The target is RuvA from Flavobacteriales, a subunit of the complex that drives branch migration at Holliday junctions. The site is mostly helical, with hydrophobic patches flanked by glutamates and lysines. The binder is a 92-residue minibinder that meets it with its first two helices. All structures and outcomes here are computed by a structural model, so they are plausible predictions that no measurement has confirmed.

Target sequence: MITHLRGKLIEKNQSYLIIDCHGVGYHIHISLYTHSSLLEEEGKDICIHTYLFIKDNQHVLYGFFDKIERKIFSYLISVNGIGPSSAIMLLSSLTPYEIEKSISKEDIKAFDKVKGIGTKTAQRIIIELKDKFTKEIFYKKVKNENTPYSIKKEALSALSVLGFSTKESKKILDDILNEHPEFSVENLIKESLKKL

Starting binder: SDKEYYGALIRRLVAFYEKIERMYREAVEKKRKGEASPLEITGAMIYVRRMREIALYIARALLMAVKESPENMEEGERILREIIRRLEAALQ

Modelled complex:
């Protein structure tokens, strides 16, 4: 099981990315949500959440901007009639938030307009996933325990917008997170600004 | 001084916020005119939302830093509170 990959972003386009991890290049299928959410340019270090799909001797990696997107992908492919390609199409037509909201509201029309998803499949998505999405996804968002790496990534983006060097910011963020792994993104930025 | 340091950062945040909102307005106008595909509009809106999230983190962090400073920065606080209000509304 491969849960994530950390390395250099070699290539990014709307349907896939390639990440180099210490000389091993991984081809990773992505959604438009992931493509548009990743702000890093080619040549930069990234971390991508993954799902290894194994079928008929094929090993296919799917990549996700965050854990919530990966969770929704896993739920979608558990529905009879929905494979990885259809799940990626759904995540390329609706955000994870819109998918969760549409399932909670039993909005069949949100799904049956997506290419490759008919009305019967849209109904099945809602019926099979409603209970999972109203409890588990909402709970995860409310009590989301961001990892130090994901908090650091958000803080790095913020500091870059403010004009600070990535190298200097990484060093300071690492020092602060080592001492305060519980800090919010906002506190991490605030404390970094005192040292920068 | 803290006033000079955080003032410069607030100006950078304001510029970033204005850039985000221009991108949003341009995407909405293209949609209204039928000048962009549904996929292009969806991607633009996802990108705008990501940038708004980053701007909100910055605004909140700066407000906390400014309030902890012994220097009086009431104008900066006012600007930050307004940006936070707008971003929270936009992300709701």
């Amino acid at each position: 099981m491969i849960t994530h990959l950390r390395g250099k972003l070699i290539e990014k386009n709307q349907s896939y990315l390639i990440i180099d991890c210490h000389g091993v290049g991984y081809h990773i299928h992505i959604s438009l949500y992931t493509h548009s959410s990743l702000l890093e340019e080619e040549g930069k270090d990234i971390c991508i959440h993954t799902y290894l799909f194994i079928k008929d001797n094929q090993h296919v990696l799917y990549g996700f901007f965050d854990k919530i997107e990966r969770k929704i992908f896993s739920y979608l492919i558990s529905v009879n009639g929905i494979g990885p390609s259809s799940a990626i199409m759904l995540l390329s037509s609706l955000t994870p938030y819109e998918i969760e909201k549409s399932i909670s509201k039993e909005d069949i029309k949100a799904f049956d307009k997506v290419k490759g998803i008919g009305t019967k499949t849209a109904q099945r998505i809602i019926i099979e996933l409603k209970d999972k999405f109203t409890k588990e996804i909402f709970y995860k968002k409310v009590k989301n325990e961001n990892t130090p790496y994901s908090i650091k990534k958000e803080a790095l983006s913020a500091l870059s917008v403010l004009g600070f060097s990535t190298k200097e910011s990484k060093k300071i963020l690492d020092d602060i997170l080592n001492e305060h792994p519980e800090f919010s993104v906002e506190n991490l930025i605030k404390e970094s600004l005192k040292k920068l | 001084s803290d006033k000079e340091y955080y003032g410069a950062l607030i100006r950078r945040l304001v510029a970033f916020y204005e850039k985000i909102e221009r991108m949003y307005r341009e995407a909405v106008e293209k949609k209204r005119k039928g000048e962009a595909s549904p996929l292009e509009i969806t991607g633009a809106m996802i990108y705008v939302r990501r940038m708004r999230e980053i701007a909100l983190y910055i605004a909140r962090a700066l407000l906390m830093a400014v309030k902890e400073s012994p220097e009086n920065m009431e104008e900066g606080e006012r600007i930050l509170r307004e940006i936070i209000r707008r971003l929270e509304a936009a992300l709701q």

Binder helix 1 lies against target V161, L162, F164 and L193. Helix 2 runs from target L32, past L39 and E154, to E186 and K190. Each mutant is made from the baseline, the best design so far, and compared with it.

Q: What does F16W, in helix 1 of the starting binder, do?

A: Predicted binding is about the same, and the baseline keeps F16. Both phenylalanine and tryptophan rest against target V161, so the larger ring finds no additional partner in this mutant.

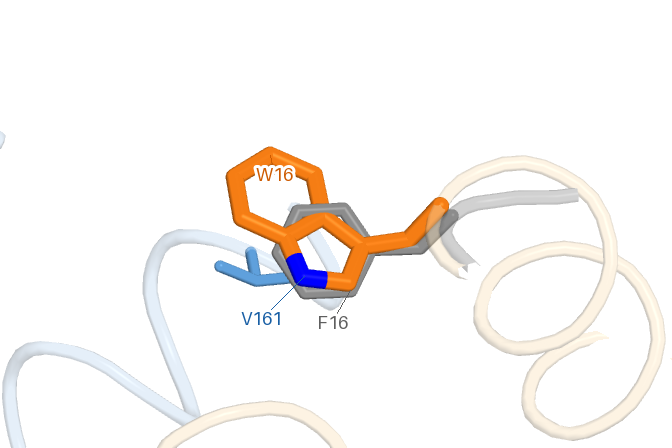
F16W beside target V161, with the old side chain in gray, the new one in orange and target residues in blue. The close-ups each come from a single predicted structure, whose polar contacts are dashed; the discussion ignores those that don't recur across predictions.

Q: How does R12K, in helix 1, fare?

A: The modelled interaction holds level, so R12 stays. Lysine, like arginine, touches target L162 and donates a hydrogen bond to its backbone. Either long side chain with a donor at its tip seems able to do this job.

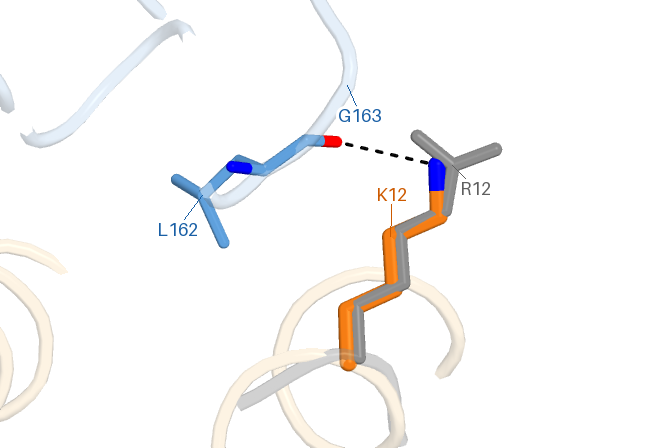
R12K with target L162 and G163.

Q: What follows from Y5R, near the start of helix 1?

A: The predicted effect is neutral, and Y5 remains. Arginine preserves the hydrogen bond to the backbone of target L193 but gives up the tyrosine's contact with target F164. Binder Y6 also leaves target L193, and binder I46 leaves target T95, at no evident net cost.

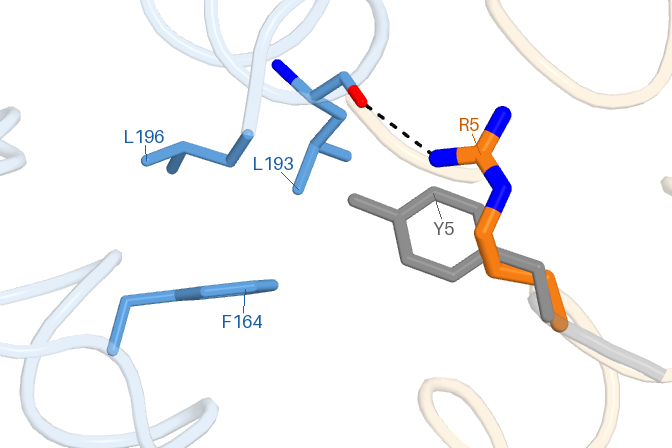
Y5R among target F164, L193 and L196.

Q: What is the effect of R60Y, in helix 2?

A: There is no predicted gain or loss, and the baseline stands. Arginine lies against target E186 and forms a salt bridge with it. Tyrosine keeps the contact without the charge pairing, which suggests that this bridge is replaceable.

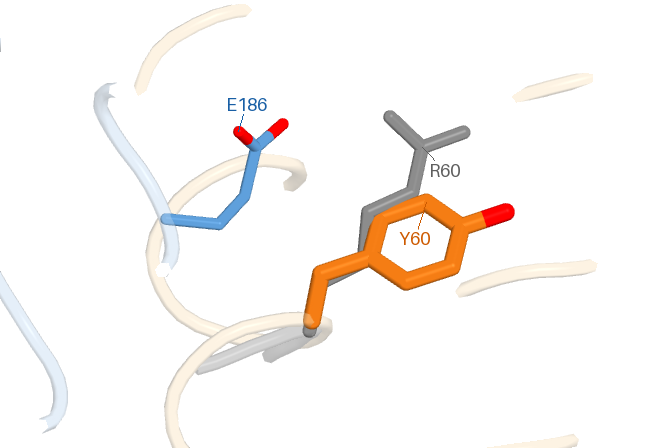
R60Y next to target E186.

Q: How does the model treat E68F, at the far end of helix 2?

A: Predicted binding hardly moves, so E68 is retained. The glutamate touches target K190 and forms salt bridges with K190 and K194, but it also sits near the negative target E191. Phenylalanine makes no lasting contact with the target. Losing attraction and repulsion together may roughly balance out.

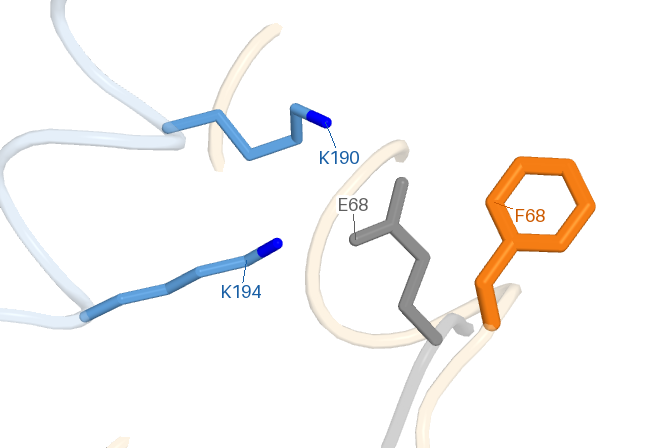
E68F with target K190 and K194.

Q: What about reversing that charge with E68R?

A: The mutant is about as likely to bind as the baseline, by the model, and is set aside. Arginine pairs with target E191, while target K190 and K194 turn from partners into like-charged neighbours. On this mixed patch, either charge meets both attraction and repulsion.

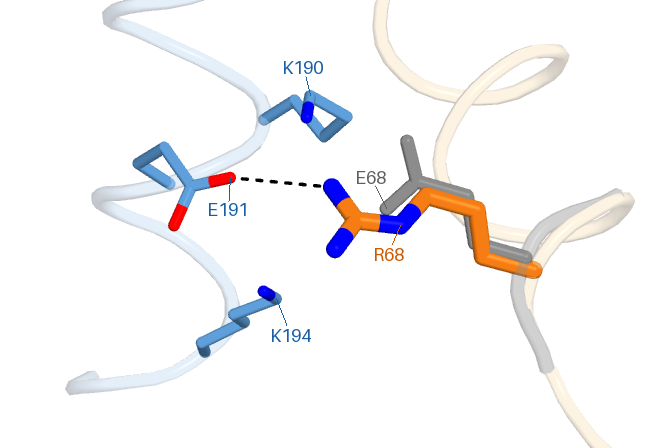
E68R among target K190, E191 and K194.

Q: What happens with Y47F, in helix 2?

A: The modelled interaction is essentially unchanged, and the baseline stays. Tyrosine leans on target L39, whereas phenylalanine only grazes target S36 and L39. Neither the hydroxyl nor the closer ring contact appears to contribute much.

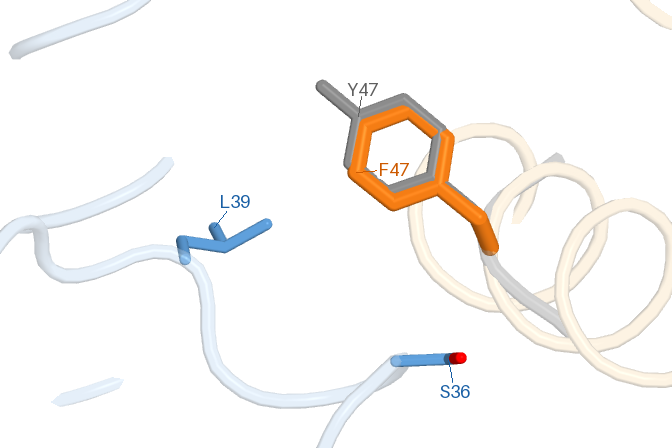
Y47F near target S36 and L39.

Q: How does F16M, back in helix 1, compare?

A: Predicted binding is stronger, and this mutant becomes the baseline. Methionine touches target V161 just as phenylalanine does, so the differences lie elsewhere. Binder I54 gains contact with target V161 and binder L62 with target L193, while binder Y6 loses target L193 and binder L9 and R12 stop pressing on target L162. A flexible side chain may let the helices settle differently, though this exchange of contacts does not clearly explain the gain.

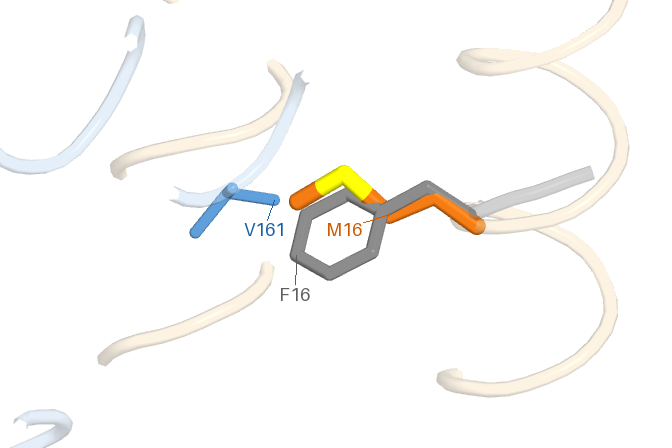
F16M beside target V161.

Q: What comes of combining M16W in helix 1 with Y47K in helix 2?

A: The result is a predicted gain, and both substitutions enter the baseline. Tryptophan keeps methionine's contact with target V161 and also reaches target L39, which lysine touches in place of the tyrosine. The helix 1 contacts lost with M16 return, and those gained by binder I54 and L62 disappear.

This mutant differs from the neutral F16W mutant only by Y47K, so the lysine appears to matter, at least alongside W16. Its slender chain may leave room for tryptophan to reach target L39. Whether it would help without W16 is untested.

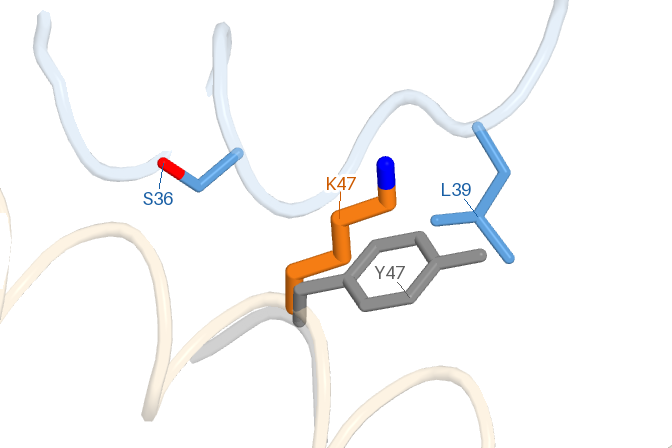
Y47K with target S36 and L39.

Q: What does L39Q, early in the binder's helix 2, do?

A: It leaves predicted binding where it is, and the binder keeps its own L39. That leucine sits against target L32, which glutamine only brushes. This hydrophobic contact at one end of the interface seems to carry little weight.

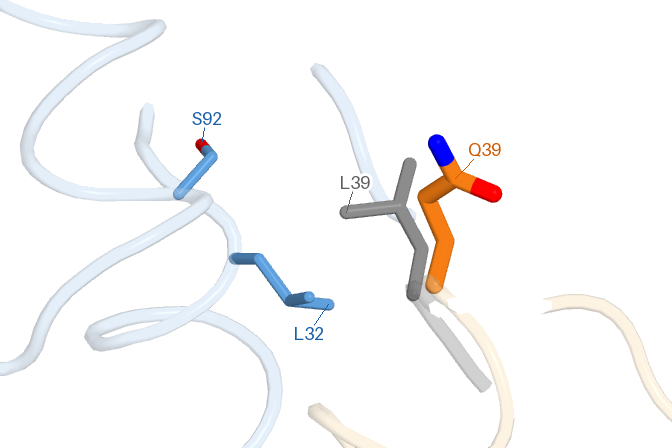
Binder L39Q near target L32 and S92.

Q: How do R50Y and A65T, both in helix 2, fare together?

A: The modelled interaction gets far weaker, and neither is kept. Tyrosine preserves the arginine's contacts with target S37, L39 and F65 but cannot form its salt bridge to target E154. At binder position 65, alanine and threonine alike scarcely reach target K190. Elsewhere, binder T42, M64 and E68 lose their packing against target L32, N187 and K190, respectively.

Leaving target E154 without its partner in the middle of the interface is a plausible cause. However, threonine also suits a helix less well than alanine, and neither substitution is tested alone.

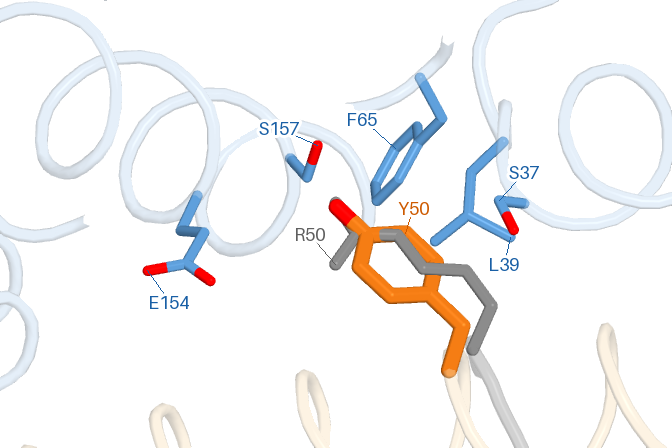
R50Y among target S37, L39, F65, E154 and S157.

Q: What is the outcome of M64Y, in helix 2?

A: The predicted effect is negligible, so M64 remains. Methionine touches target N187 and K190, and tyrosine touches target E186 and K190. Trading one polar neighbour for another apparently offers the ring no advantage.

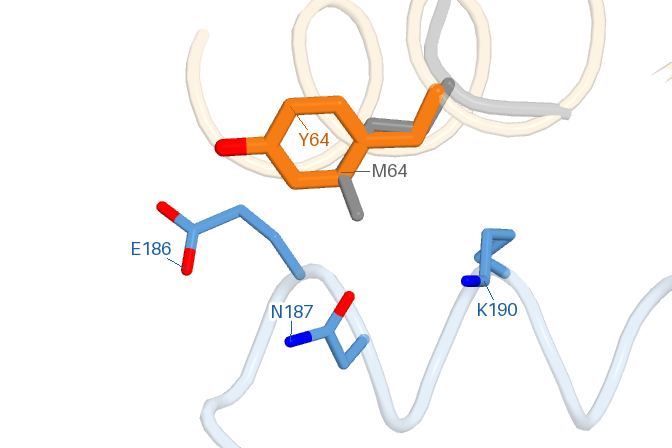
M64Y with target E186, N187 and K190.

Q: What follows from T42K, early in helix 2?

A: The modelled interaction gets stronger, and K42 joins W16 and K47 in the baseline. Lysine maintains the threonine's contact with target L32 and adds a salt bridge to target E98. The gain probably reflects both parts of the side chain: a hydrocarbon stem that can lie against leucine, and a positive tip that reaches the glutamate.

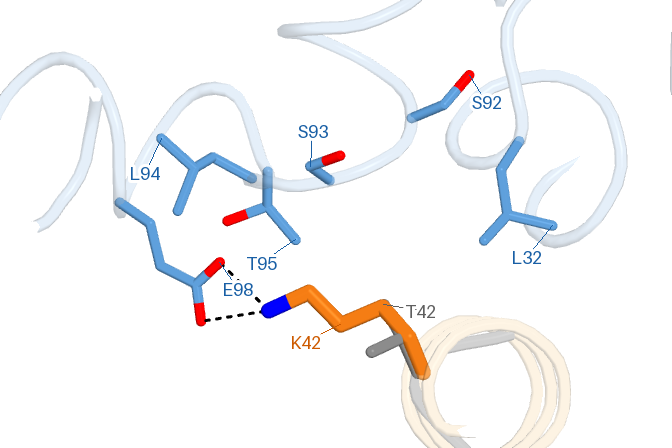
T42K with target L32, S92, S93, L94, T95 and E98.

Q: How does Y57F, in helix 2, compare?

A: By the model, it is neither more nor less likely to bind, and Y57 stays. Both rings lie against target E154, V185 and E186, so the hydroxyl looks dispensable. Binder K42 picks up contacts with target S93 and L94 without apparent benefit.

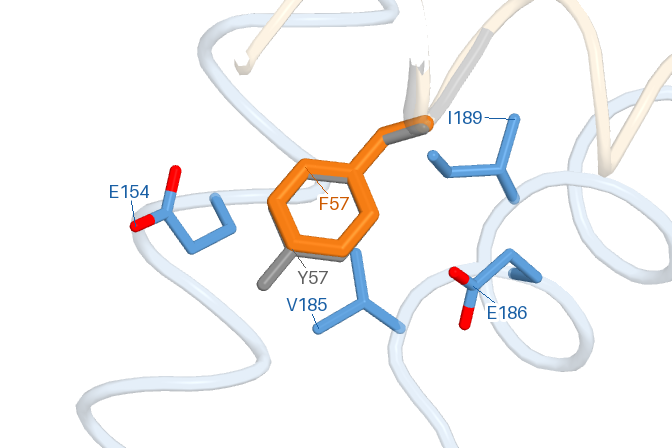
Y57F among target E154, V185, E186 and I189.

Q: What happens when Y57L is paired with I58R, its neighbour in helix 2?

A: There is a large predicted loss, and the baseline keeps Y57 and I58. Leucine touches the same target residues as the tyrosine. Isoleucine nestles against target A158, V161 and L162, whereas arginine hydrogen-bonds to the backbone of A158 and lies against L162 and F164. Binder Y5, Y6 and L9 lose contact with target F164, L193 and L162, respectively, although binder W16 gains target L162 and binder L62 gains target L193.

Placing a charge in a hydrophobic patch is usually costly, and a backbone hydrogen bond may not repay that cost. The missing ring at position 57 could also contribute, since the two substitutions are not separated.

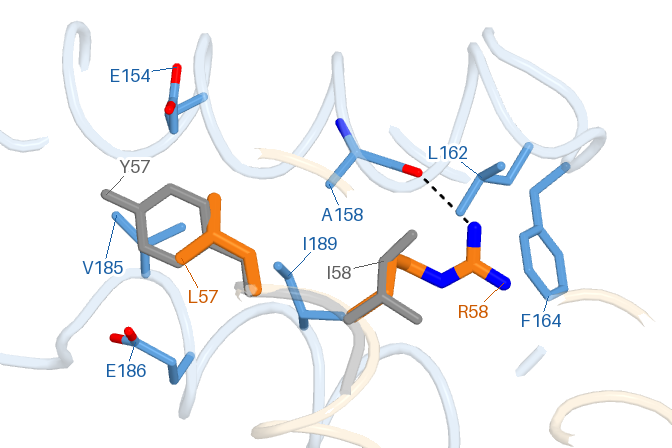
Y57L and I58R with target E154, A158, L162, F164, V185, E186 and I189.

Q: What does E68W, at the end of helix 2, do?

A: Predicted binding is much the same, and E68 stays. Tryptophan gives up the salt bridges to target K190 and K194, escapes the repulsion from target E191 and finds no stable contact. Together with E68F and E68R, this suggests that the interface depends little on this position.

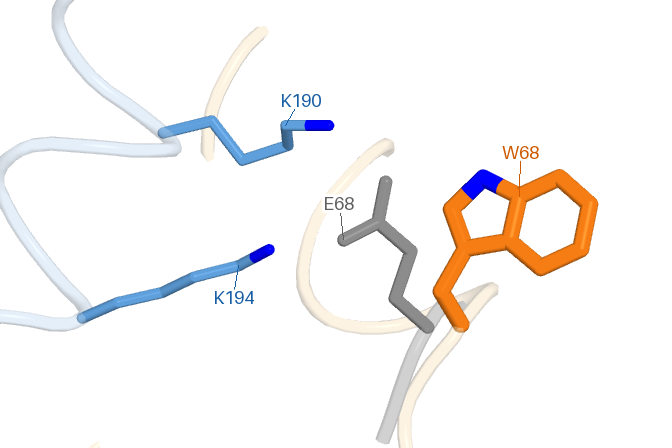
E68W with target K190 and K194.

Q: What is the effect of A61L, in helix 2?

A: The mutant is far less likely to bind, by the model, so A61 is retained. Alanine and leucine both touch target E186 and I189, but the surrounding contacts shift. Binder Y6 and L9 lose target L193, and binder I54 loses target S157. Meanwhile binder Y5 reaches target L196, and binder Y57 gains contact with target I189 and a hydrogen bond to the backbone of target E186.

The likely reading is that alanine already fills the available space, and leucine forces the helices into a poorer fit. New contacts can be a sign of displacement.

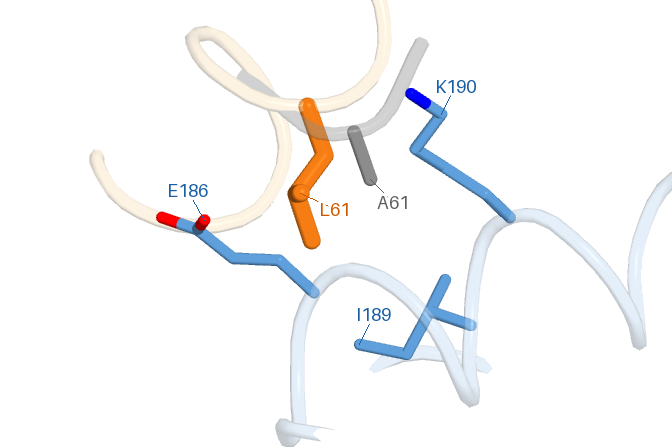
A61L beside target E186, I189 and K190.

Q: How does L62F, in helix 2, fare?

A: The predicted effect is neutral, and L62 remains. Leucine only skims target L193, while phenylalanine rests against both target L162 and L193. Binder I54 gains target V161, but binder Y5 loses target F164 and binder L9 loses target L162. The ring may simply take over surface that helix 1 already covers.

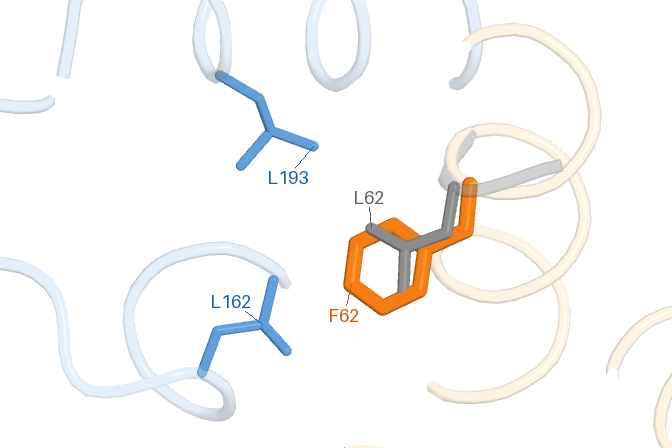
L62F with target L162 and L193.

The best design overall carries F16W, T42K and Y47K relative to the start. Its predicted binding is far stronger than that of the starting binder, and the model is confident in its interface.

Final binder: SDKEYYGALIRRLVAWYEKIERMYREAVEKKRKGEASPLEIKGAMIKVRRMREIALYIARALLMAVKESPENMEEGERILREIIRRLEAALQ

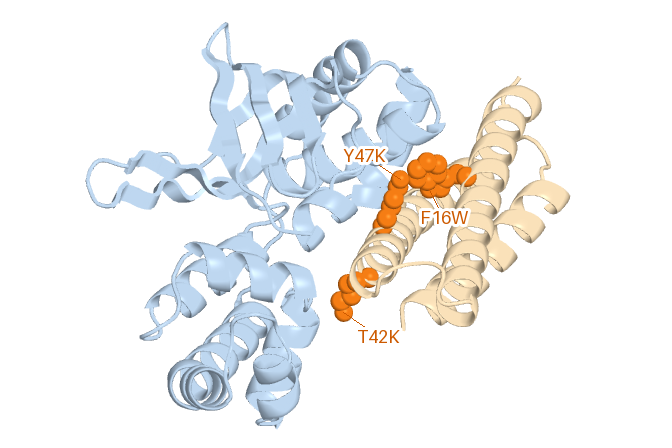
The whole final complex, with the target in pale blue, the binder in pale orange and the side chains that differ from the start as orange spheres.

For this target, the predictions favor a hydrophobic centre, with binder L9, W16, I54 and I58 covering the surface formed by target A158, V161, L162, F164 and L193. At binder position 16, methionine is preferred to either ring when position 47 is tyrosine, but tryptophan combined with K47 does better still, with both touching target L39. The predictions also favor long, positive side chains facing two target glutamates: K42 for E98 and, less certainly, R50 for E154. Position 61 is best kept as small as alanine, and position 57 accepts tyrosine or phenylalanine.

The changes to avoid are added bulk at binder position 61 and the pairs R50Y with A65T and Y57L with I58R, where the suspected faults are a lost central salt bridge and a charge in the hydrophobic patch. Binder positions 5, 12, 39, 60, 62, 64 and 68 tolerate the substitutions tried, but none of those offers a predicted gain.